# Binding a strand, a loop and mixed charges on an SsgA family regulator

This site asks a binder for several kinds of chemistry at once. A strand offers backbone hydrogen bonds, nearby loops expose greasy side chains, and acidic and basic groups lie among them. Covering the nonpolar surface must be reconciled with finding partners for the polar groups.

The target is a bacterial SsgA family sporulation/cell division regulator, and the design is a 92-residue minibinder. Every structure and binding effect here is a computer prediction, not a measurement.

Target sequence: MPFPHPDGDYAITTMYSVPDDAWYLELDLVAEQRNLLTAIVPDEDPAREPTVCFNPHARHLDVPYEVMRWFMDQVEEEVRTSRGWMRLRPELVEVIYRLRQEYLGVIDDDSFFHVLAEVRGAVPEADLPAVLEAAVGRRPDGTTVQGDRT

Starting binder: SPKGEVPIASEEEAEEILKKYPEIVEAILDLAEKFRRQYPEVEGVDIAIGEMPDGKPMLKVNNPEMINFAKNLLKRLIEEGKIKDAVIRKVN

Each candidate makes substitutions in the best design so far, initially the starting binder, and is compared with it.

## F69Y/K71A/L74F

On binder helix 3, Phe69 lies against target Gly105 and Val106, and Leu74 against target Val18. Lys71 touches target Tyr16 and forms salt bridges with Asp43 and Glu44. What follows from enlarging the nonpolar residues and trimming the lysine?

Predicted affinity falls sharply. The model cannot place this binder reliably, so its contacts are unknown. Alanine cannot form salt bridges, but the three effects cannot be separated.

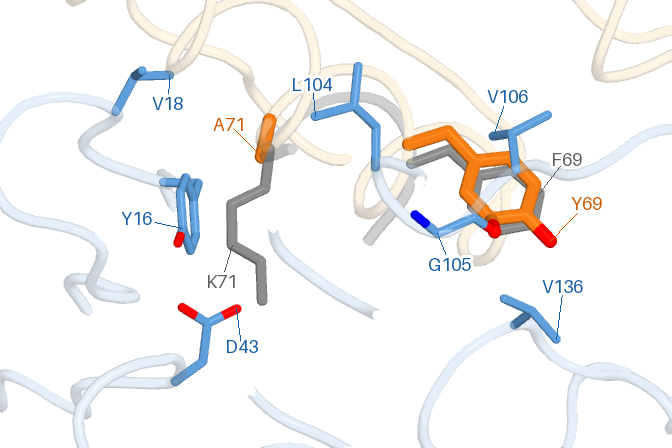
K71A and F69Y near target Tyr16, Asp43, Gly105 and Val106, with old side chains gray, new ones orange and target residues blue. Each close-up shows one of several predicted models, with close polar atoms joined by dashes; the discussion ignores those that don't recur across predictions.

## P2L/N72L/R89L

Binder Pro2 sits in a loop without lasting target contact. Asn72 on helix 3 touches target Leu104, and Arg89 on strand 3 touches target Thr13 and Met15. How do three leucines fare?

The predicted effect is strongly positive, and this becomes the best design so far. Leu72 reaches target Arg100 as well as Leu104, Leu89 keeps Met15, and Leu2 stays off the interface. Nonpolar side chains plausibly suit the target's leucine and methionine, though no substitution is tested alone.

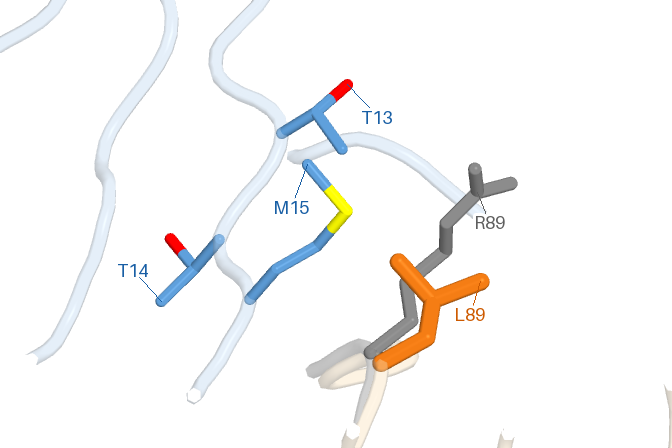
R89L beside target Thr13, Thr14 and Met15.

## K71Q/L72I/D85N

Binder Lys71 pairs with target Asp43 and Glu44, Leu72 covers target Arg100 and Leu104, and loop residue Asp85 touches target Pro19. What happens when two charges go and the leucine becomes isoleucine?

The combination is expected to hurt. Gln71 hydrogen-bonds to target Tyr16, Ile72 trades Arg100 for Gly105 and Val106, and Asn85 keeps Pro19. The binder also moves. The lost salt bridges are one plausible cost.

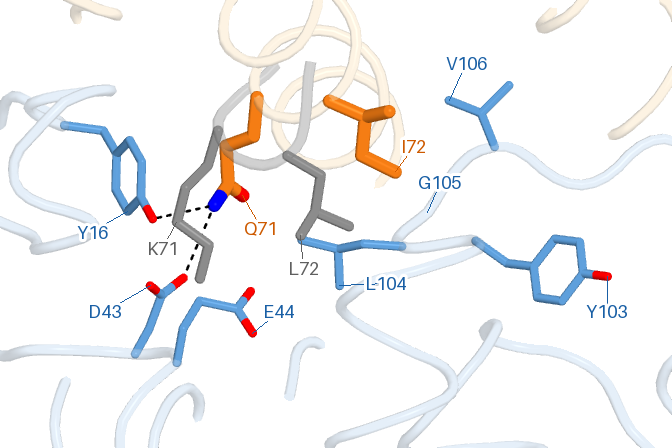
K71Q and L72I among target Tyr16, Asp43, Glu44, Leu104 and Val106.

## Q38D/L72F/I88A

Gln38 on binder helix 2 hydrogen-bonds to the backbone of target Ile107 and Val136. Leu72 meets target Arg100 and Leu104, while Ile88 on strand 3 rests against target Tyr16. How does the site take an acid, a ring and a shorter side chain?

Predicted affinity drops steeply. The binder repositions, with Asp38 near target Asp108 and Asp110, where repulsion is likely. Phe72 adds target Gly105, and Ala88 keeps the backbone bond to Tyr16 but loses the side-chain packing.

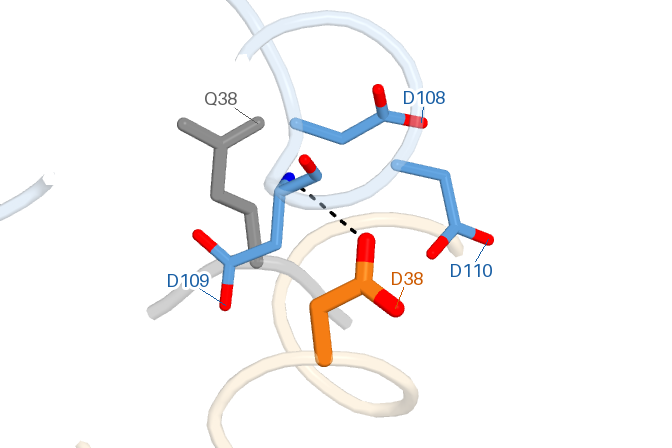
Q38D near target Asp108, Asp109 and Asp110, with the old binder laid onto the new pose.

## K3S/K90R

Binder Lys3 is in a loop away from the interface, while Lys90 on strand 3 pairs backbone to backbone with target Thr14. What do serine and arginine bring?

Predicted affinity hardly changes, and neither is kept. Ser3 finds no partner. Arg90 retains Thr14, touches target Trp23 and forms a salt bridge with Glu78, so added contacts need not improve a design.

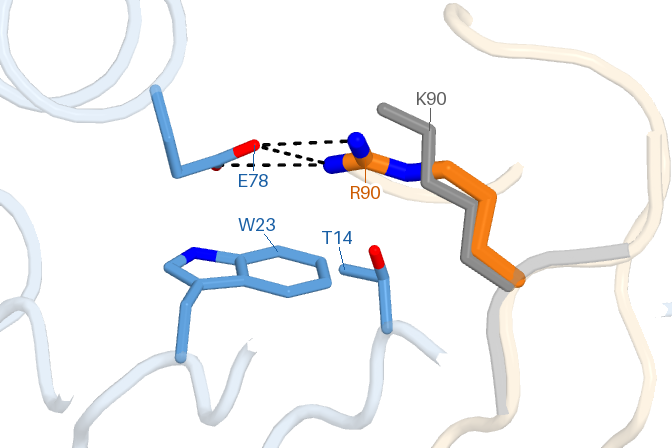
K90R with target Thr14, Trp23 and Glu78.

## Q38K/Y39H/F69L

Binder Gln38 bonds to the backbone of target Ile107 and Val136, Tyr39 in the following loop touches target Thr144, and Phe69 covers target Gly105 and Val106. What comes of replacing all three?

Here the predicted effect is negative. Lys38 bonds only to the backbone of target Gly105, His39 keeps Thr144, and Leu69 retains just Val106. Glutamine's amide both donates and accepts hydrogen bonds, which lysine's tip probably cannot imitate.

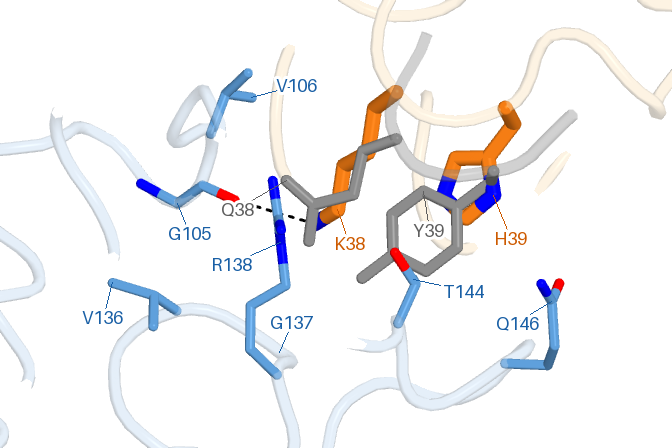
Q38K and Y39H near target Gly105, Val106, Val136 and Thr144.

## Q38H/L74V

Besides its hydrogen bonds, binder Gln38 touches target Val106 and Arg138, while Leu74 meets target Val18. How do histidine and valine compare?

Predicted affinity falls. The binder settles differently, leaving His38 against target Asp108 and Asp109 without glutamine's hydrogen bonds. Val74 only grazes target Val18, suggesting that it is too short.

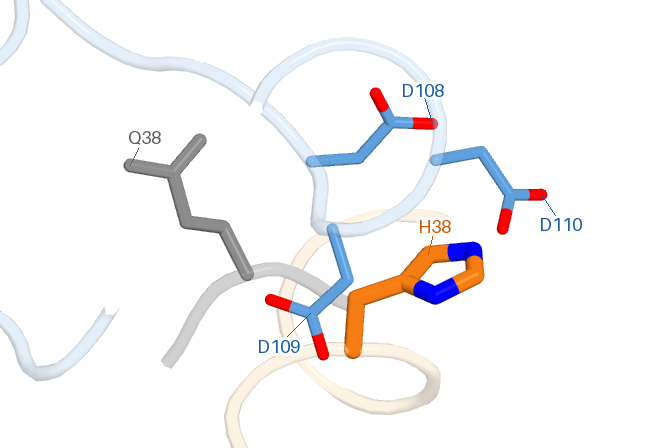
Q38H near target Asp108, Asp109 and Asp110, with the old binder laid onto the new pose.

## F69L/L74T

Binder Phe69 covers target Gly105 and Val106, and Leu74 reaches target Val18. What do smaller side chains do at both places?

They are expected to hurt. Leu69 keeps both partners, but Thr74 scarcely reaches Val18. As with valine, a short side chain branching near the backbone may fit poorly, although Leu69 could share the blame.

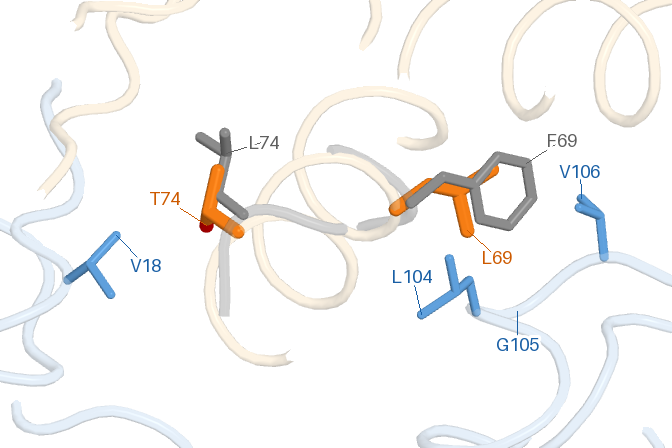
F69L and L74T with target Val18, Gly105 and Val106.

## Y39I/K75E

Binder Tyr39 touches target Thr144. Lys75 on helix 3 lies against target Val18 and forms a salt bridge with Asp21. What happens when the ring goes and the charge reverses?

The predicted effect is strongly negative. Ile39 loses touch with the target. Glu75 hydrogen-bonds to target Tyr16 but sits near Asp21, probably turning attraction into repulsion.

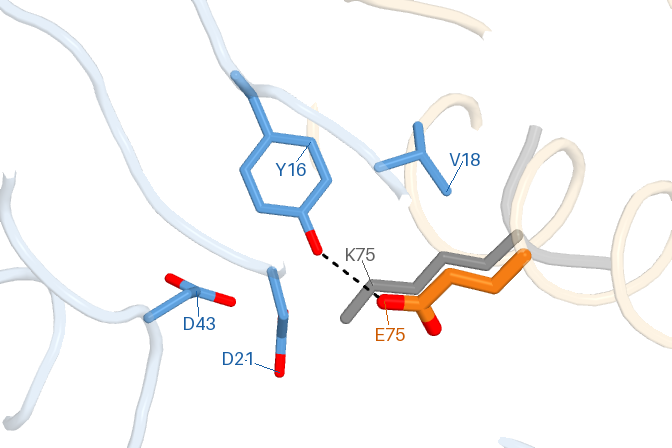
K75E among target Tyr16, Val18, Asp21 and Asp43.

## K3E/L73I

Binder Lys3 has no regular partner, and Leu73 on helix 3 touches target Leu104. Does reversing one's charge and reshaping the other matter?

The predicted effect is neutral, and the candidate is set aside. Neither new residue holds a target contact, and binder Arg76 loses its bond to the backbone of target Glu102. These contacts seem dispensable here.

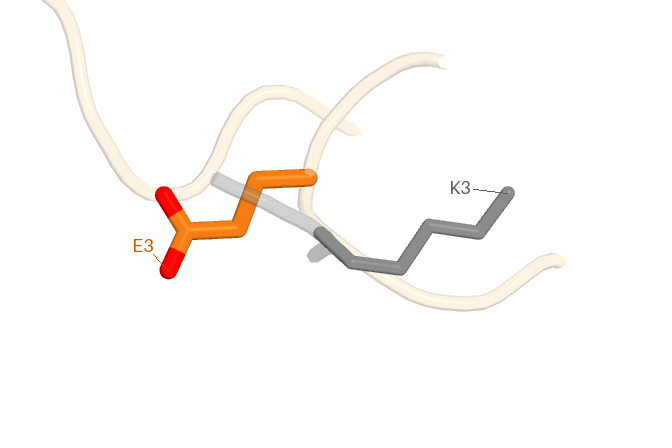
K3E, with no target residue close enough to be drawn.

## L72K/L74M/D85E

Binder Leu72 touches target Arg100 and Leu104, Leu74 touches target Val18, and Asp85 touches target Pro19. How do longer, more flexible side chains behave?

Predicted affinity stays about level, so none is adopted. The binder shifts, yet Met74 and Glu85 keep their partners. Lys72 still meets target Leu104 and bonds to the backbone of Tyr103 and Val106. Its hydrocarbon stem may stand in for leucine.

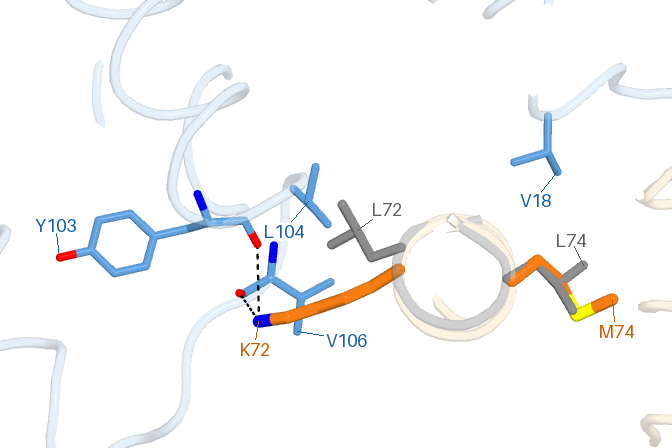
L72K and L74M near target Val18, Tyr103, Leu104 and Val106, with the old binder laid onto the new pose.

## Y39H/L73F/A86M

Binder Tyr39 meets target Thr144, Leu73 meets target Leu104, and loop residue Ala86 shares a backbone hydrogen bond with target Val18. What do histidine and two bulkier residues do?

Together they lower predicted affinity. His39 hydrogen-bonds to target Thr144, Phe73 switches to Val106, and Met86 adds packing against Val18. However, the binder moves and its Gln38 lets go of target Val106 and Ile107, which may outweigh those gains.

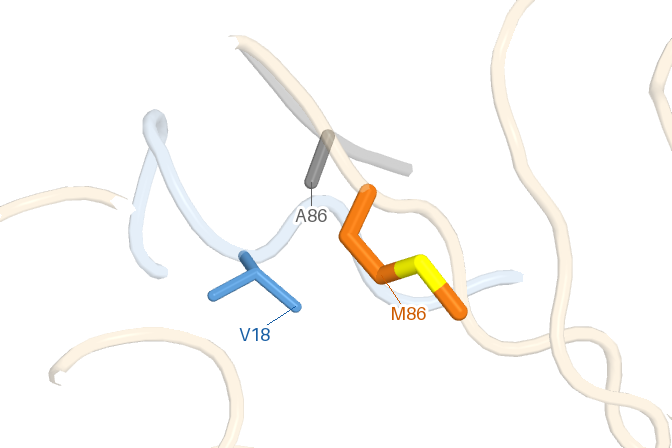
A86M beside target Val18.

## A86Y/V91M

In the loops flanking binder strand 3, Ala86 bonds to the backbone of target Val18, and Val91 touches target Met1. What is the effect of enlarging both?

A large fall in affinity is predicted. Met91 keeps its partner, while Tyr86 touches Val18 but loses the backbone bond. The ring may disturb the end of the strand pairing.

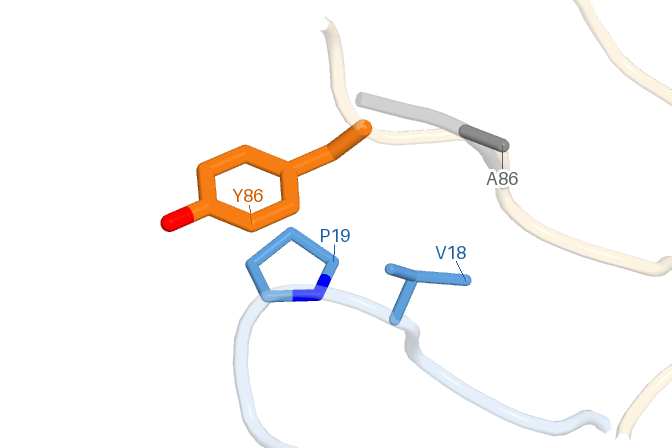
A86Y near target Val18 and Pro19, with the old binder laid onto the new pose.

## V42I/L72A/K75E

Binder Val42 lies in a loop off the interface, Leu72 covers target Arg100 and Leu104, and Lys75 pairs with target Asp21. How do an enlargement, a truncation and a charge reversal combine?

They are expected to hurt badly. Ile42 just brushes target Gln146, Ala72 keeps only Leu104, and Glu75 again faces Asp21. Repulsion fits both Glu75 candidates, though lost packing may contribute.

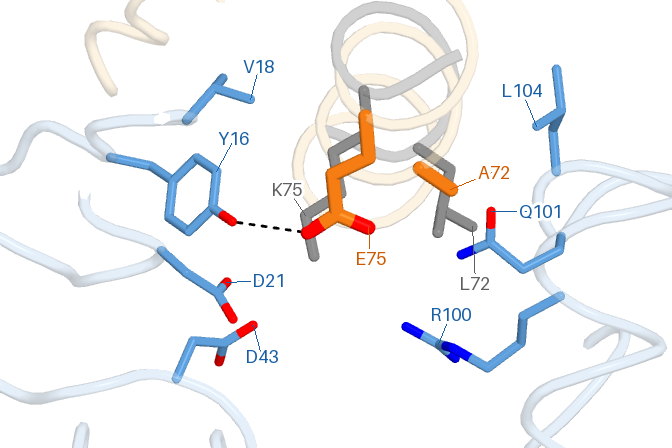
K75E and L72A with target Tyr16, Val18, Asp21, Arg100 and Leu104.

## K75A/V87A/L89F

Binder Lys75 pairs with target Asp21, while Val87 and Leu89 on strand 3 both touch target Met15. What results from two alanines and a phenylalanine?

Predicted affinity falls a long way. Ala87 keeps target Met15 and Phe89 additionally reaches Met1 and Thr13, but Ala75 has no salt bridge and hardly meets Val18. Losing the positive charge may be costly even without repulsion.

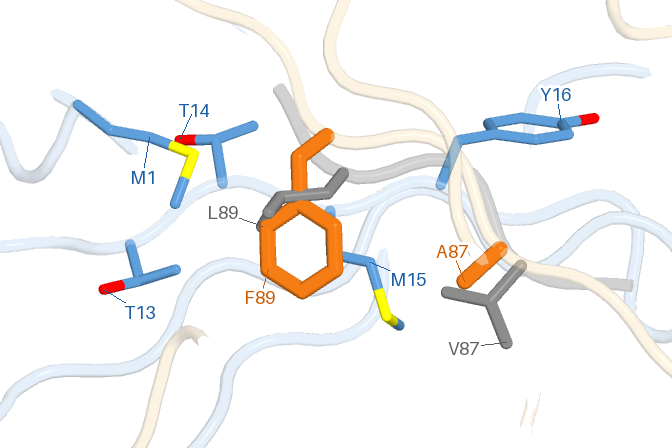
L89F and V87A beside target Met1, Thr13 and Met15.

## G50D/F69M

Gly50 on binder strand 1 has no lasting target contact, and Phe69 covers target Gly105 and Val106. How do aspartate and methionine perform?

Predicted affinity rises, making this the best design so far. Asp50 stays off the interface, and Met69 keeps both partners. Binder Gln38 gains a hydrogen bond to target Arg138, and Lys75 trades packing on target Val18 for a salt bridge with Asp43. Unbranched methionine may follow the loop better than a ring or leucine, but Asp50 could also contribute.

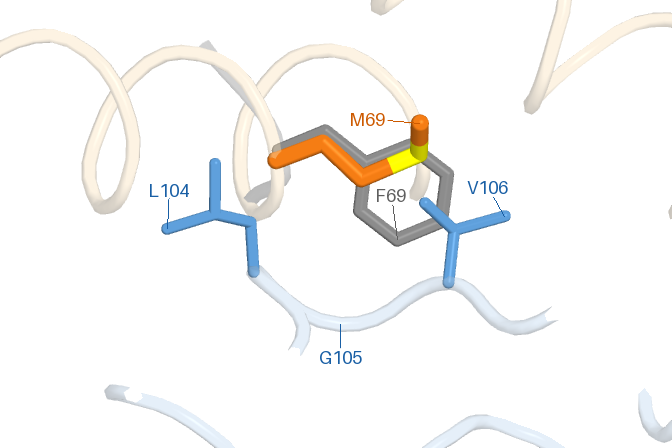
F69M against target Leu104, Gly105 and Val106.

## I8P/K34R/I49L

Lys34 on binder helix 2 touches target Val106, while Ile8 in a loop and Ile49 on strand 1 lie outside the interface. What do these three substitutions change?

Predicted affinity is essentially unchanged, and none is retained. Arg34 keeps Val106, presumably because either long side chain can lie against it. Pro8 and Leu49 find no partners.

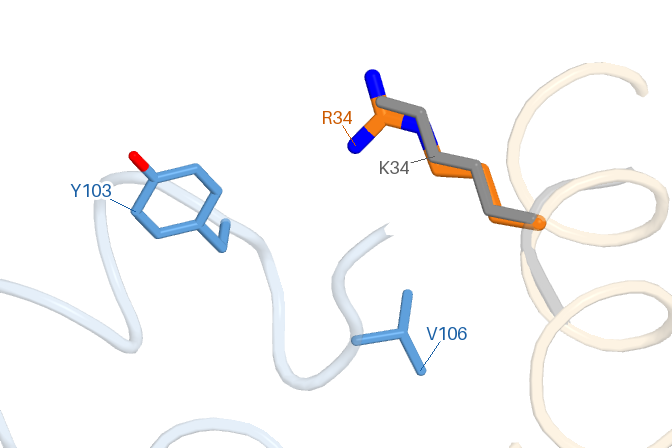
K34R near target Tyr103 and Val106.

## M52L/K60M/K90R

Met52 on binder strand 1 touches target Met15, and Lys60 on strand 2 has no regular partner. Lys90 bonds to target Thr14 and now pairs with Glu78, close to Arg149. How do leucine, methionine and arginine fare?

No clear predicted effect emerges, so they are not carried forward. Leu52 keeps target Met15, Met60 stays unengaged, and Arg90 preserves the Thr14 and Glu78 contacts. Either basic residue appears adequate at 90.

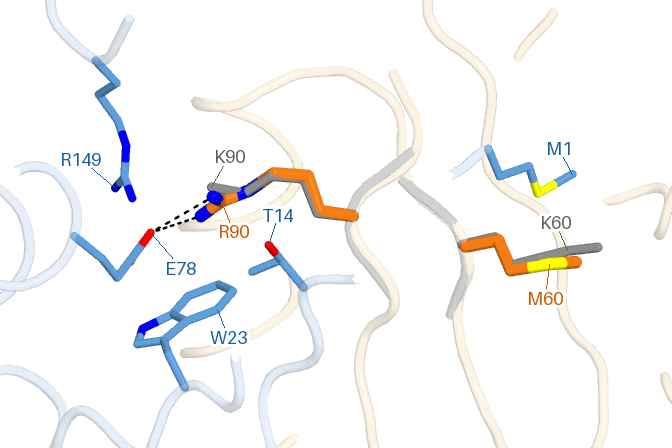
K90R and K60M near target Met1, Thr14, Trp23, Glu78 and Arg149.

## The resulting design

The best design overall combines P2L/N72L/R89L with G50D/F69M. Its predicted affinity is far above that of the start, and its interface is modelled with confidence.

Final binder: SLKGEVPIASEEEAEEILKKYPEIVEAILDLAEKFRRQYPEVEGVDIAIDEMPDGKPMLKVNNPEMINMAKLLLKRLIEEGKIKDAVILKVN

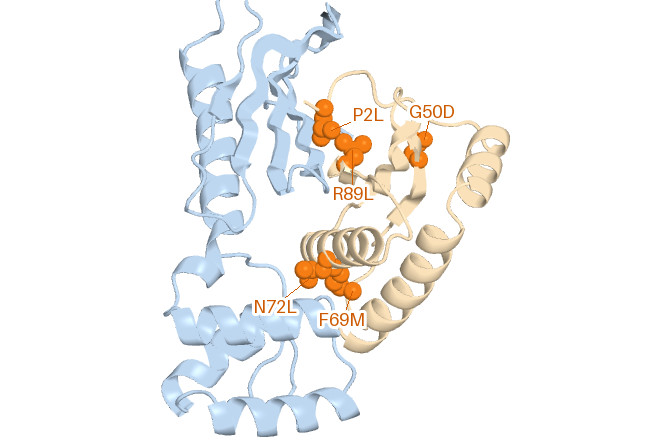
The whole final complex, with the target pale blue, the binder pale orange and side chains that differ from the start as orange spheres.

## What this target wants

Every candidate changes several residues, so these preferences are inferences. The predictions favor backbone pairing of binder positions 86, 88 and 90 with target Val18, Tyr16 and Thr14. They favor alanine at 86, isoleucine at 88, leucine at 89 and either lysine or arginine at 90.

Along binder helix 3, they favor lysines at 71 and 75 facing target Asp21, Asp43 and Glu44. The nonpolar patches seem to suit methionine at 69 against target Gly105 and Val106, leucine at 72 against Leu104 (with lysine tolerated), and leucine or methionine at 74 against Val18. They also favor binder Gln38 for its hydrogen bonds to the target backbone, with Tyr39 beside target Thr144.

Predicted affinity falls in candidates that replace Gln38 or Tyr39, remove the positive charge at 71 or 75, shorten 74 or enlarge 86. Those are the changes to avoid, especially an acid at 38 or 75, where the target's own acids lie close.